Client: The target is a bacterial integrase, or perhaps one domain of it. The site mixes exposed hydrophobic side chains on strands with charged and polar ones nearby. How can a helical minibinder cover the former while satisfying the latter?

Target: MPKAKKPIVKNDDVIEVYVTKYALTTGIYKINAQISSKYPKLIRDVNFPDGFYRGNEWHTDFESAKITAQEMAKKKLKSLEKARDKINKLIFSEKFVVDRT

Starting binder: MSEEREEERRRNREEFLDDILALIVFFLMDVESVLKNNPGASNEDVLKKIEKLLKRYMGRMEKAVRKFIKQSQ

Predicted complex (target, then binder):
């Protein structure tokens, strides 16, 4: 992993959080984060200052993160089921072939 | 354009705007920290630290813009 640049911020308001933004690809991961003083749902990773998380993308306890990840998985599976159903309804008949000759 | 491609473009725009907001918010927090951590420093010394900080954030801003442009192609 690349090393983060040294932060200039003192260790005030640094907390340990679970990140769910990439739960369906990378998984849930844990970081040390700084909370925004004016936007308390906005945080940044203290080791990777380009890493911003907001809203329900981060959680202070694993159980909340797990519930969020499970809801993300449920929504993704439902979306995939709809896509599968759409494909299964396709009809491949020569009378519907578009002629581009 | 498909509904899926249009939804992807909407998500990319929202992410871009959210990233710009986050950069502004944390730039201001970092400025506040420079002030708090250097209470006896001259104005010149503080401004040098803030200028270095600004240059760093300009780089991060450029990275966010390039990501958005790439996603829009």
């Amino acid at each position: 992993m690349p090393k983060a640049k040294k932060p200039i911020v003192k260790n005030d308001d640094v907390i340990e959080v679970y990140v769910t933004k990439y739960a369906l690809t990378t998984g849930i991961y844990k970081i040390n984060a700084q909370i925004s003083s004016k936007y308390p749902k906005l945080i940044r990773d203290v080791n990777f200052p380009d890493g911003f998380y907001r809203g329900n993308e981060w959680h202070t306890d694993f159980e909340s993160a797990k519930i969020t990840a499970q809801e993300m998985a449920k929504k993704k599976l439902k979306s995939l089921e709809k896509a599968r159903d759409k494909i299964n309804k396709l009809i491949f008949s020569e009378k519907f072939v578009v002629d581009r000759t | 354009m498909s509904e899926e491609r249009e939804e992807e473009r909407r998500r990319n725009r929202e992410e871009f705007l959210d990233d710009i907001l986050a950069l502004i918010v944390f730039f201001l927090m970092d400025v506040e920290s420079v002030l708090k951590n250097n209470p006896g420093a001259s104005n010149e010394d503080v401004l040098k630290k803030i200028e270095k900080l600004l240059k760093r954030y300009m780089g991060r801003m450029e990275k966010a813009v390039r990501k958005f442009i790439k996603q829009s192609q």

Consultant: We can take it trial by trial, mutating the binder and comparing each variant with the current lead. Every structure and binding outcome here is computed, not measured.

Client: Take F to M at position 26 with N to W at 37, both in the first helix. F26 packs against target S36, L42, I43, R44 and F52, while N37 has no steady contact. Harmful or helpful?

Consultant: Harmful, by prediction, and no reliable pose emerges. Losing the ring may be responsible, but the mutations can't be separated here.

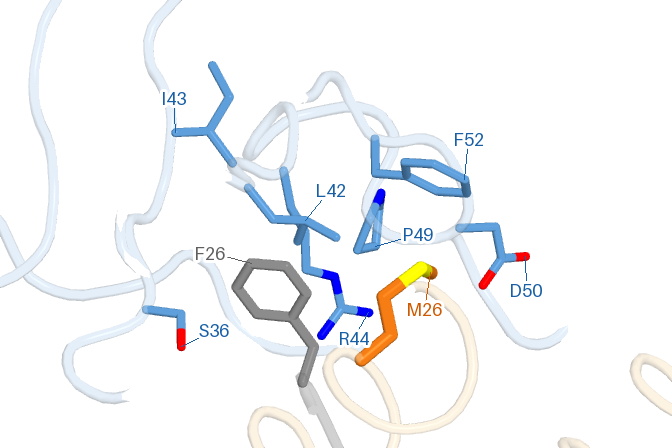
F to M at binder position 26 near target L42, R44 and F52, with the old side chain gray, the new one orange and target residues blue. In every panel, a dashed line is a polar contact in that particular model; the discussion ignores those that don't recur across predictions.

Client: What happens with R to Y at position 60, in the second helix? R60 touches target P49 and lies near R44.

Consultant: Predicted binding improves, making this the current lead. The pose shifts, and Y60 rests against target P49 and D50. Removing a positive charge beside R44 probably relieves repulsion.

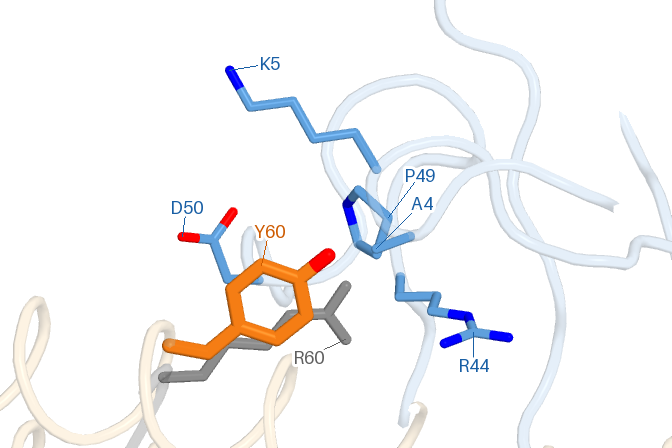
R to Y at position 60, with target R44, P49 and D50.

Client: D30 forms a salt bridge with target R44. Is D to N at position 30 an improvement?

Consultant: No, it's a large predicted step backward, with no trustworthy pose. Asparagine is similar in size but neutral, so the charge pairing appears essential.

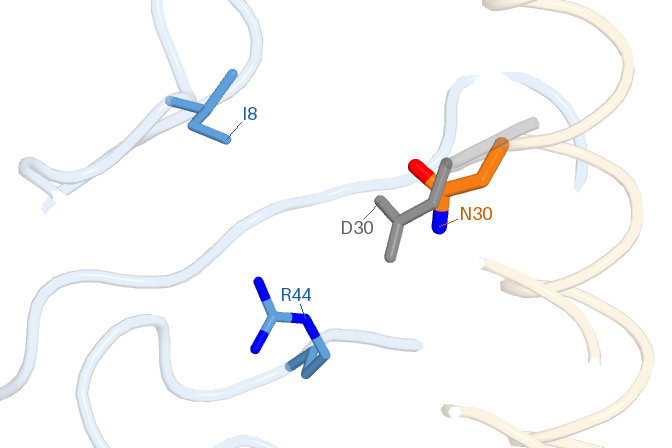
D to N at position 30, with target I8 and R44.

Client: Does A to L at position 22 with F to V at 26 gain or lose affinity? Both original residues touch target L42 and F52.

Consultant: It loses heavily in the prediction, and the pose is uncertain. Leucine may crowd the interface, valine may leave a gap, or both.

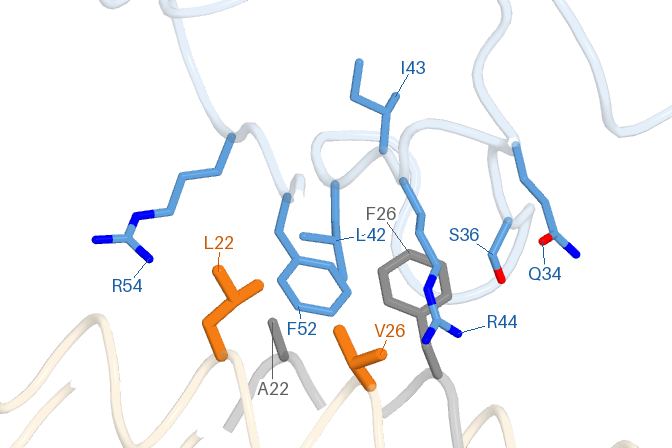
A to L at position 22 and F to V at 26, with target L42, R44 and F52.

Client: Is D to F at position 18 with M to E at 29 harmful or helpful? D18 touches target R54 and makes a backbone hydrogen bond with it; M29 lies against target Q34 and S36.

Consultant: Predicted to be helpful, so both are kept. F18 packs against target L42 and R54, and E29 hydrogen-bonds to S36 and the S37 backbone. The pose shifts, costing binder D19 its salt bridge to R54 and Y60 its contact with P49. Hydrophobic burial and new polar bonds may both contribute.

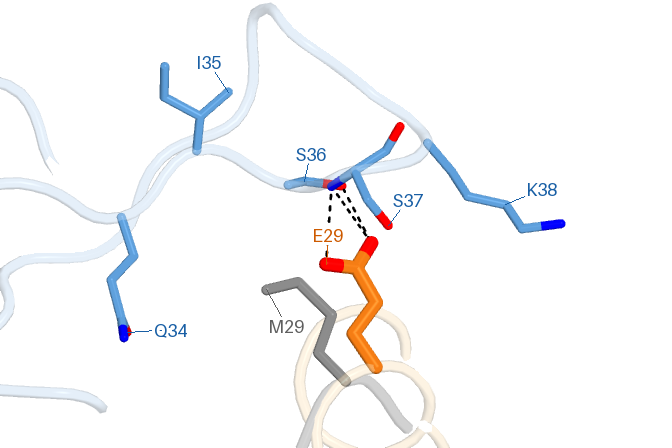
M to E at position 29, with target Q34, S36 and S37.

Client: What happens with F to Y at position 18 and S to A at 33? F18 has those contacts, and S33 grazes target V9 and N11.

Consultant: Predicted binding is roughly unchanged, so neither is kept. Y18 gives up target L42 for a backbone hydrogen bond with R54, binder D19 regains its salt bridge, and A33 still grazes V9. The changes may offset each other.

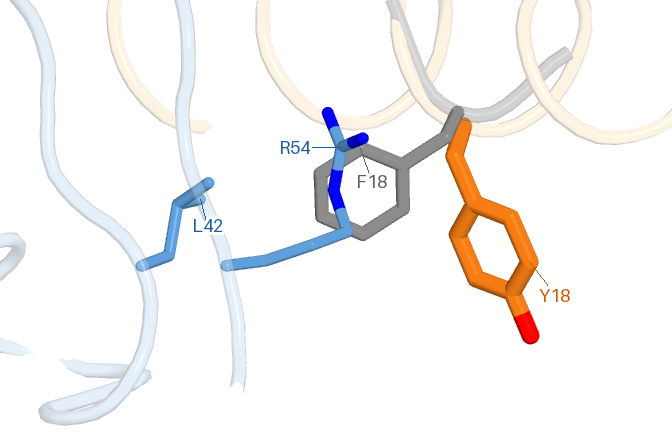
F to Y at position 18, with target L42 and R54.

Client: Is D to T at position 19 with V to I at 25 an improvement? D19 only brushes target F52, and V25 sits against target Y39 and L42.

Consultant: Yes, a predicted improvement, and it becomes the current lead. T19 packs against F52, while I25 keeps the valine's partners. Shedding a charge beside a ring could help, as could filling more space, but neither is tested alone.

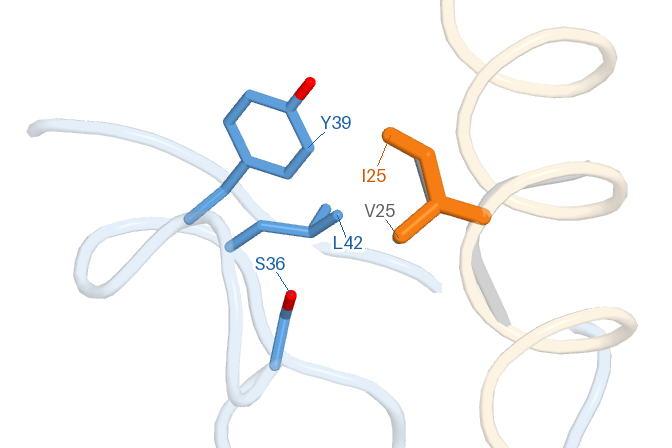
V to I at position 25, with target S36, Y39 and L42.

Client: A22 now touches target F52. Does A to Q at position 22 gain or lose affinity?

Consultant: It loses a great deal of predicted affinity. Q22 reaches target L42 as well as F52, but binder F18 loses its packing against L42, F52 and Y53. The longer side chain seems to displace that ring.

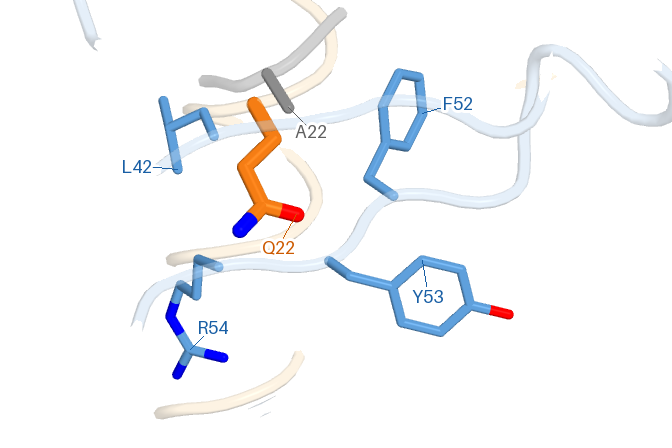
A to Q at position 22, with target L42, F52 and Y53.

Client: Is L to I at position 23 with E to D at 29 harmful or helpful? L23 touches target F52, and E29 hydrogen-bonds to target S36 and S37.

Consultant: Harmful, in the model. I23 still touches F52, and D29 keeps the hydrogen bonds and adds a salt bridge to target K38, though it stops packing against S37. The contacts don't clearly explain the loss.

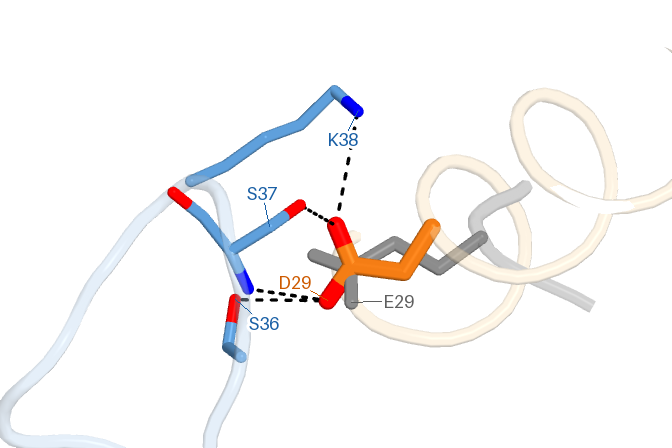
E to D at position 29, with target S36, S37 and K38.

Client: What happens with F to H at position 18 and L to N at 23? F18 covers target L42, F52, Y53 and R54, and L23 meets F52.

Consultant: Predicted binding gets much weaker. H18 retains only R54, and although N23 still meets F52, binder T19 no longer does. These more polar side chains probably cover the hydrophobic patch poorly.

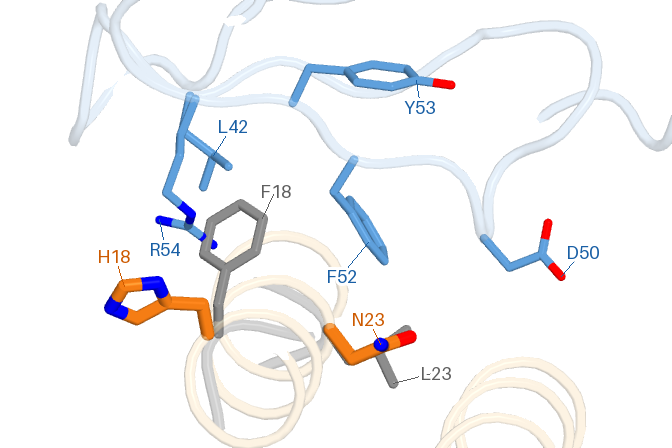
F to H at position 18 and L to N at 23, with target L42, F52 and R54.

Client: Binder I50, in the second helix, has no steady target contact. Is I to V at position 50 an improvement?

Consultant: No, it's predicted to be on par, and the current lead stays. V50 also sits off the interface, though binder R56 loses contact with target I8.

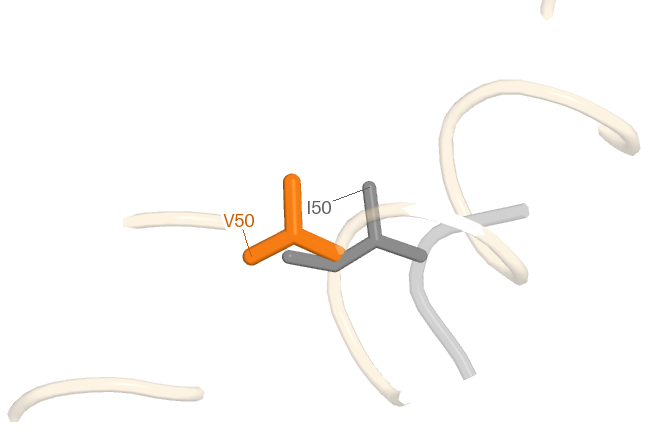
I to V at position 50, with no target residue close enough to draw.

Client: Does A to S at position 22 with P to A at 39 gain or lose affinity? A22 touches target F52; binder P39, in a loop, has no steady contact.

Consultant: Neither, by prediction, so they aren't kept. S22 still meets F52 and A39 stays clear, while binder Y60 slips off target D50. Serine is apparently small enough to fit.

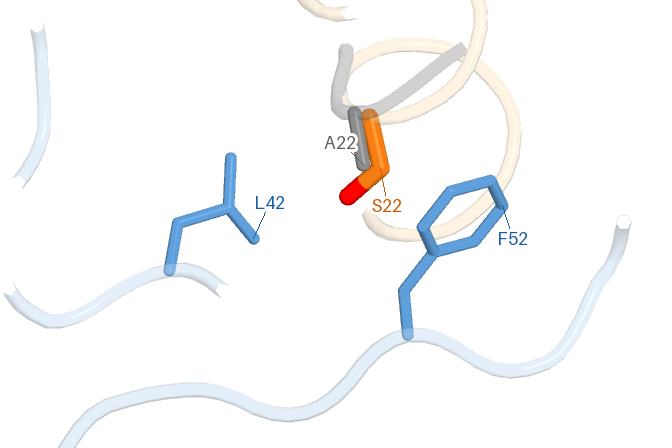
A to S at position 22, with target L42 and F52.

Client: And A to S at position 22 with R to E at 66, a second-helix residue without steady target contact? Harmful or helpful?

Consultant: Roughly neutral in the model, and not kept. S22 meets target F52 as alanine does, and E66 has no steady partner. Binder Y60 and K63 both lose target D50, suggesting those contacts are dispensable.

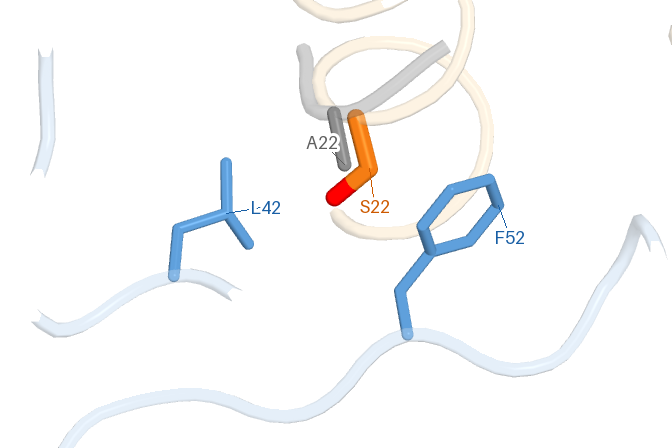
A to S at position 22, with target L42 and F52.

Client: K63 forms a salt bridge with target D50. What happens with K to R at position 63?

Consultant: Nothing much to predicted binding, and the current lead stands. R63 keeps the bridge, though binder Y60 loses D50. Either positive side chain seems to serve.

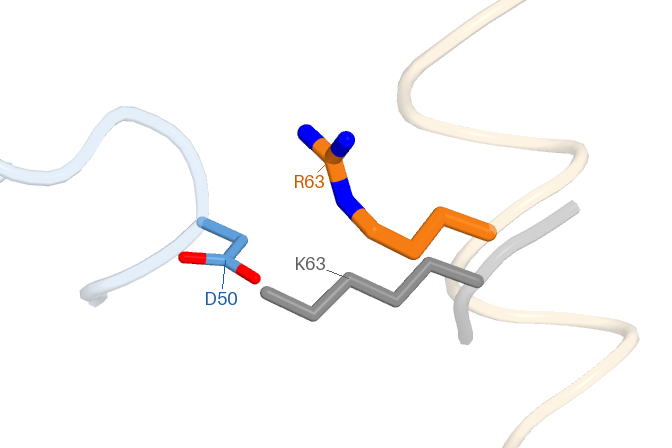
K to R at position 63, with target D50.

Client: Is F to M at position 26 alone an improvement? F26 still spans target S36, L42, I43, R44 and F52.

Consultant: No, it's a major predicted step backward. M26 picks up target Q34 but loses L42 and I43. A flexible chain apparently can't replace the broad, flat ring.

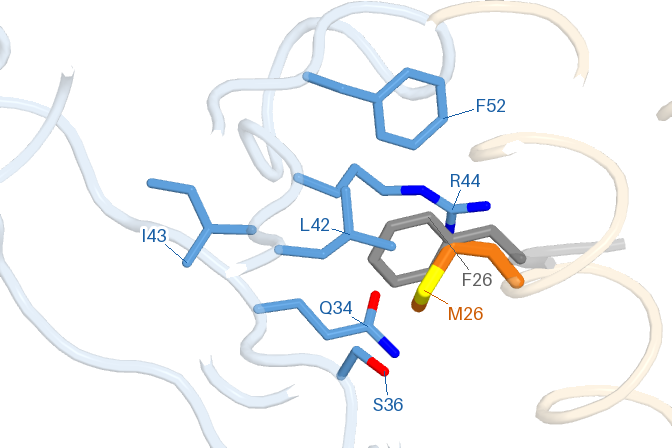
F to M at position 26, with target Q34, L42, I43 and F52.

Client: Does E to M at position 29 with Y to L at 60 gain or lose affinity? E29 hydrogen-bonds to target S36 and S37, and Y60 touches target D50.

Consultant: The predicted loss is large. M29 touches both serines without hydrogen bonds, and L60 meets target P49 instead. The lost bonds are a plausible cause, but the tyrosine may matter too.

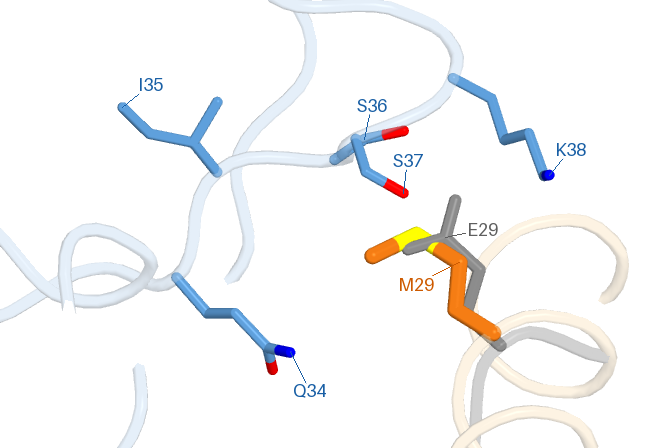
E to M at position 29, with target S36 and S37.

Client: Binder R5, early in the first helix, has no steady target contact. Is R to E at position 5 harmful or helpful?

Consultant: Neither, as modelled, so it isn't kept. E5 is probably too far from the target for its charge to matter.

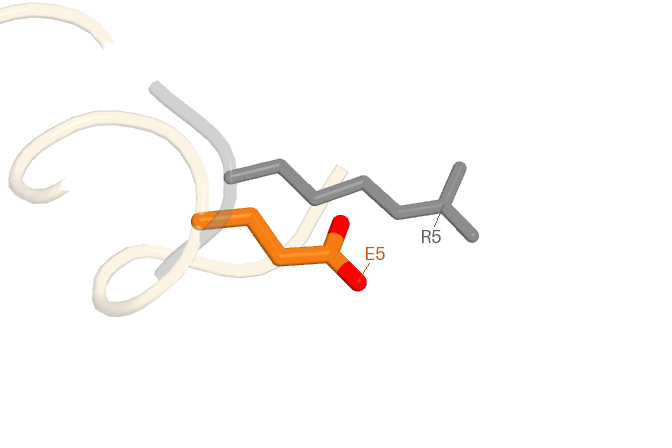
R to E at position 5, with no target residue close enough to draw.

Client: What happens with F to L at position 18 and F to Y at 26? Both rings lie against target L42 and F52, among other residues.

Consultant: Predicted binding gets weaker. L18 keeps only target R54, making a backbone hydrogen bond with it. Y26 retains its packing and adds hydrogen bonds to the target backbone at Q34, S36, L42 and R44. These may not repay the coverage lost at 18, or the buried hydroxyl may itself be costly.

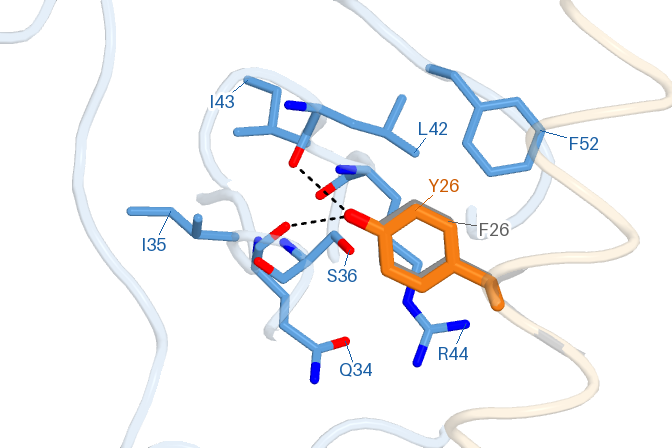
F to Y at position 26, with target Q34, S36, L42 and R44.

Client: Which design comes out best?

Consultant: The one carrying F18, T19, I25, E29 and Y60. It is predicted to bind far better than the start, with a confidently modelled interface.

Final binder: MSEEREEERRRNREEFLFTILALIIFFLEDVESVLKNNPGASNEDVLKKIEKLLKRYMGYMEKAVRKFIKQSQ

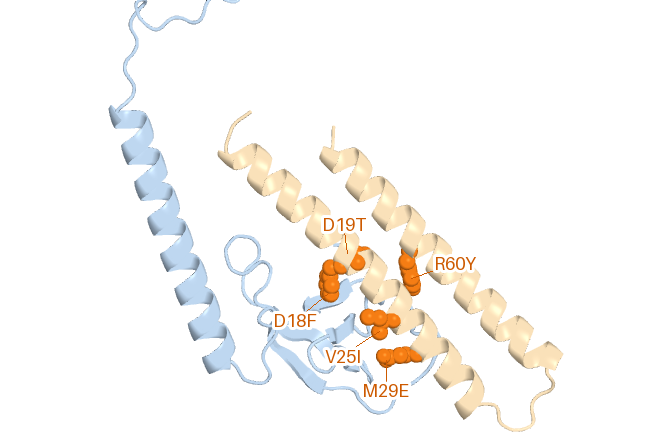
The final complex, with the target pale blue, the binder pale orange and side chains that differ from the start as orange spheres.

Client: So what does this target want?

Consultant: The predictions favor a first helix that covers target L42 and F52 with aromatic rings at binder positions 18 and 26, and a small residue, A or S, at 22. T19, L23 and I25 complete that patch. At its edge, they favor a negative charge at 30 for target R44, and glutamate at 29 for target S36 and S37, though the support for 18, 19, 23, 25 and 29 comes from paired mutations. On the second helix, Y57 hydrogen-bonds to target R44, tyrosine beats arginine at 60, and either K or R suits 63.

The predictions argue against bulk at 22, losing the ring at 26, neutralizing 30, or placing a positive charge beside target R44. Extra salt bridges and hydrogen bonds don't guarantee a predicted gain, especially when hydrophobic packing is lost.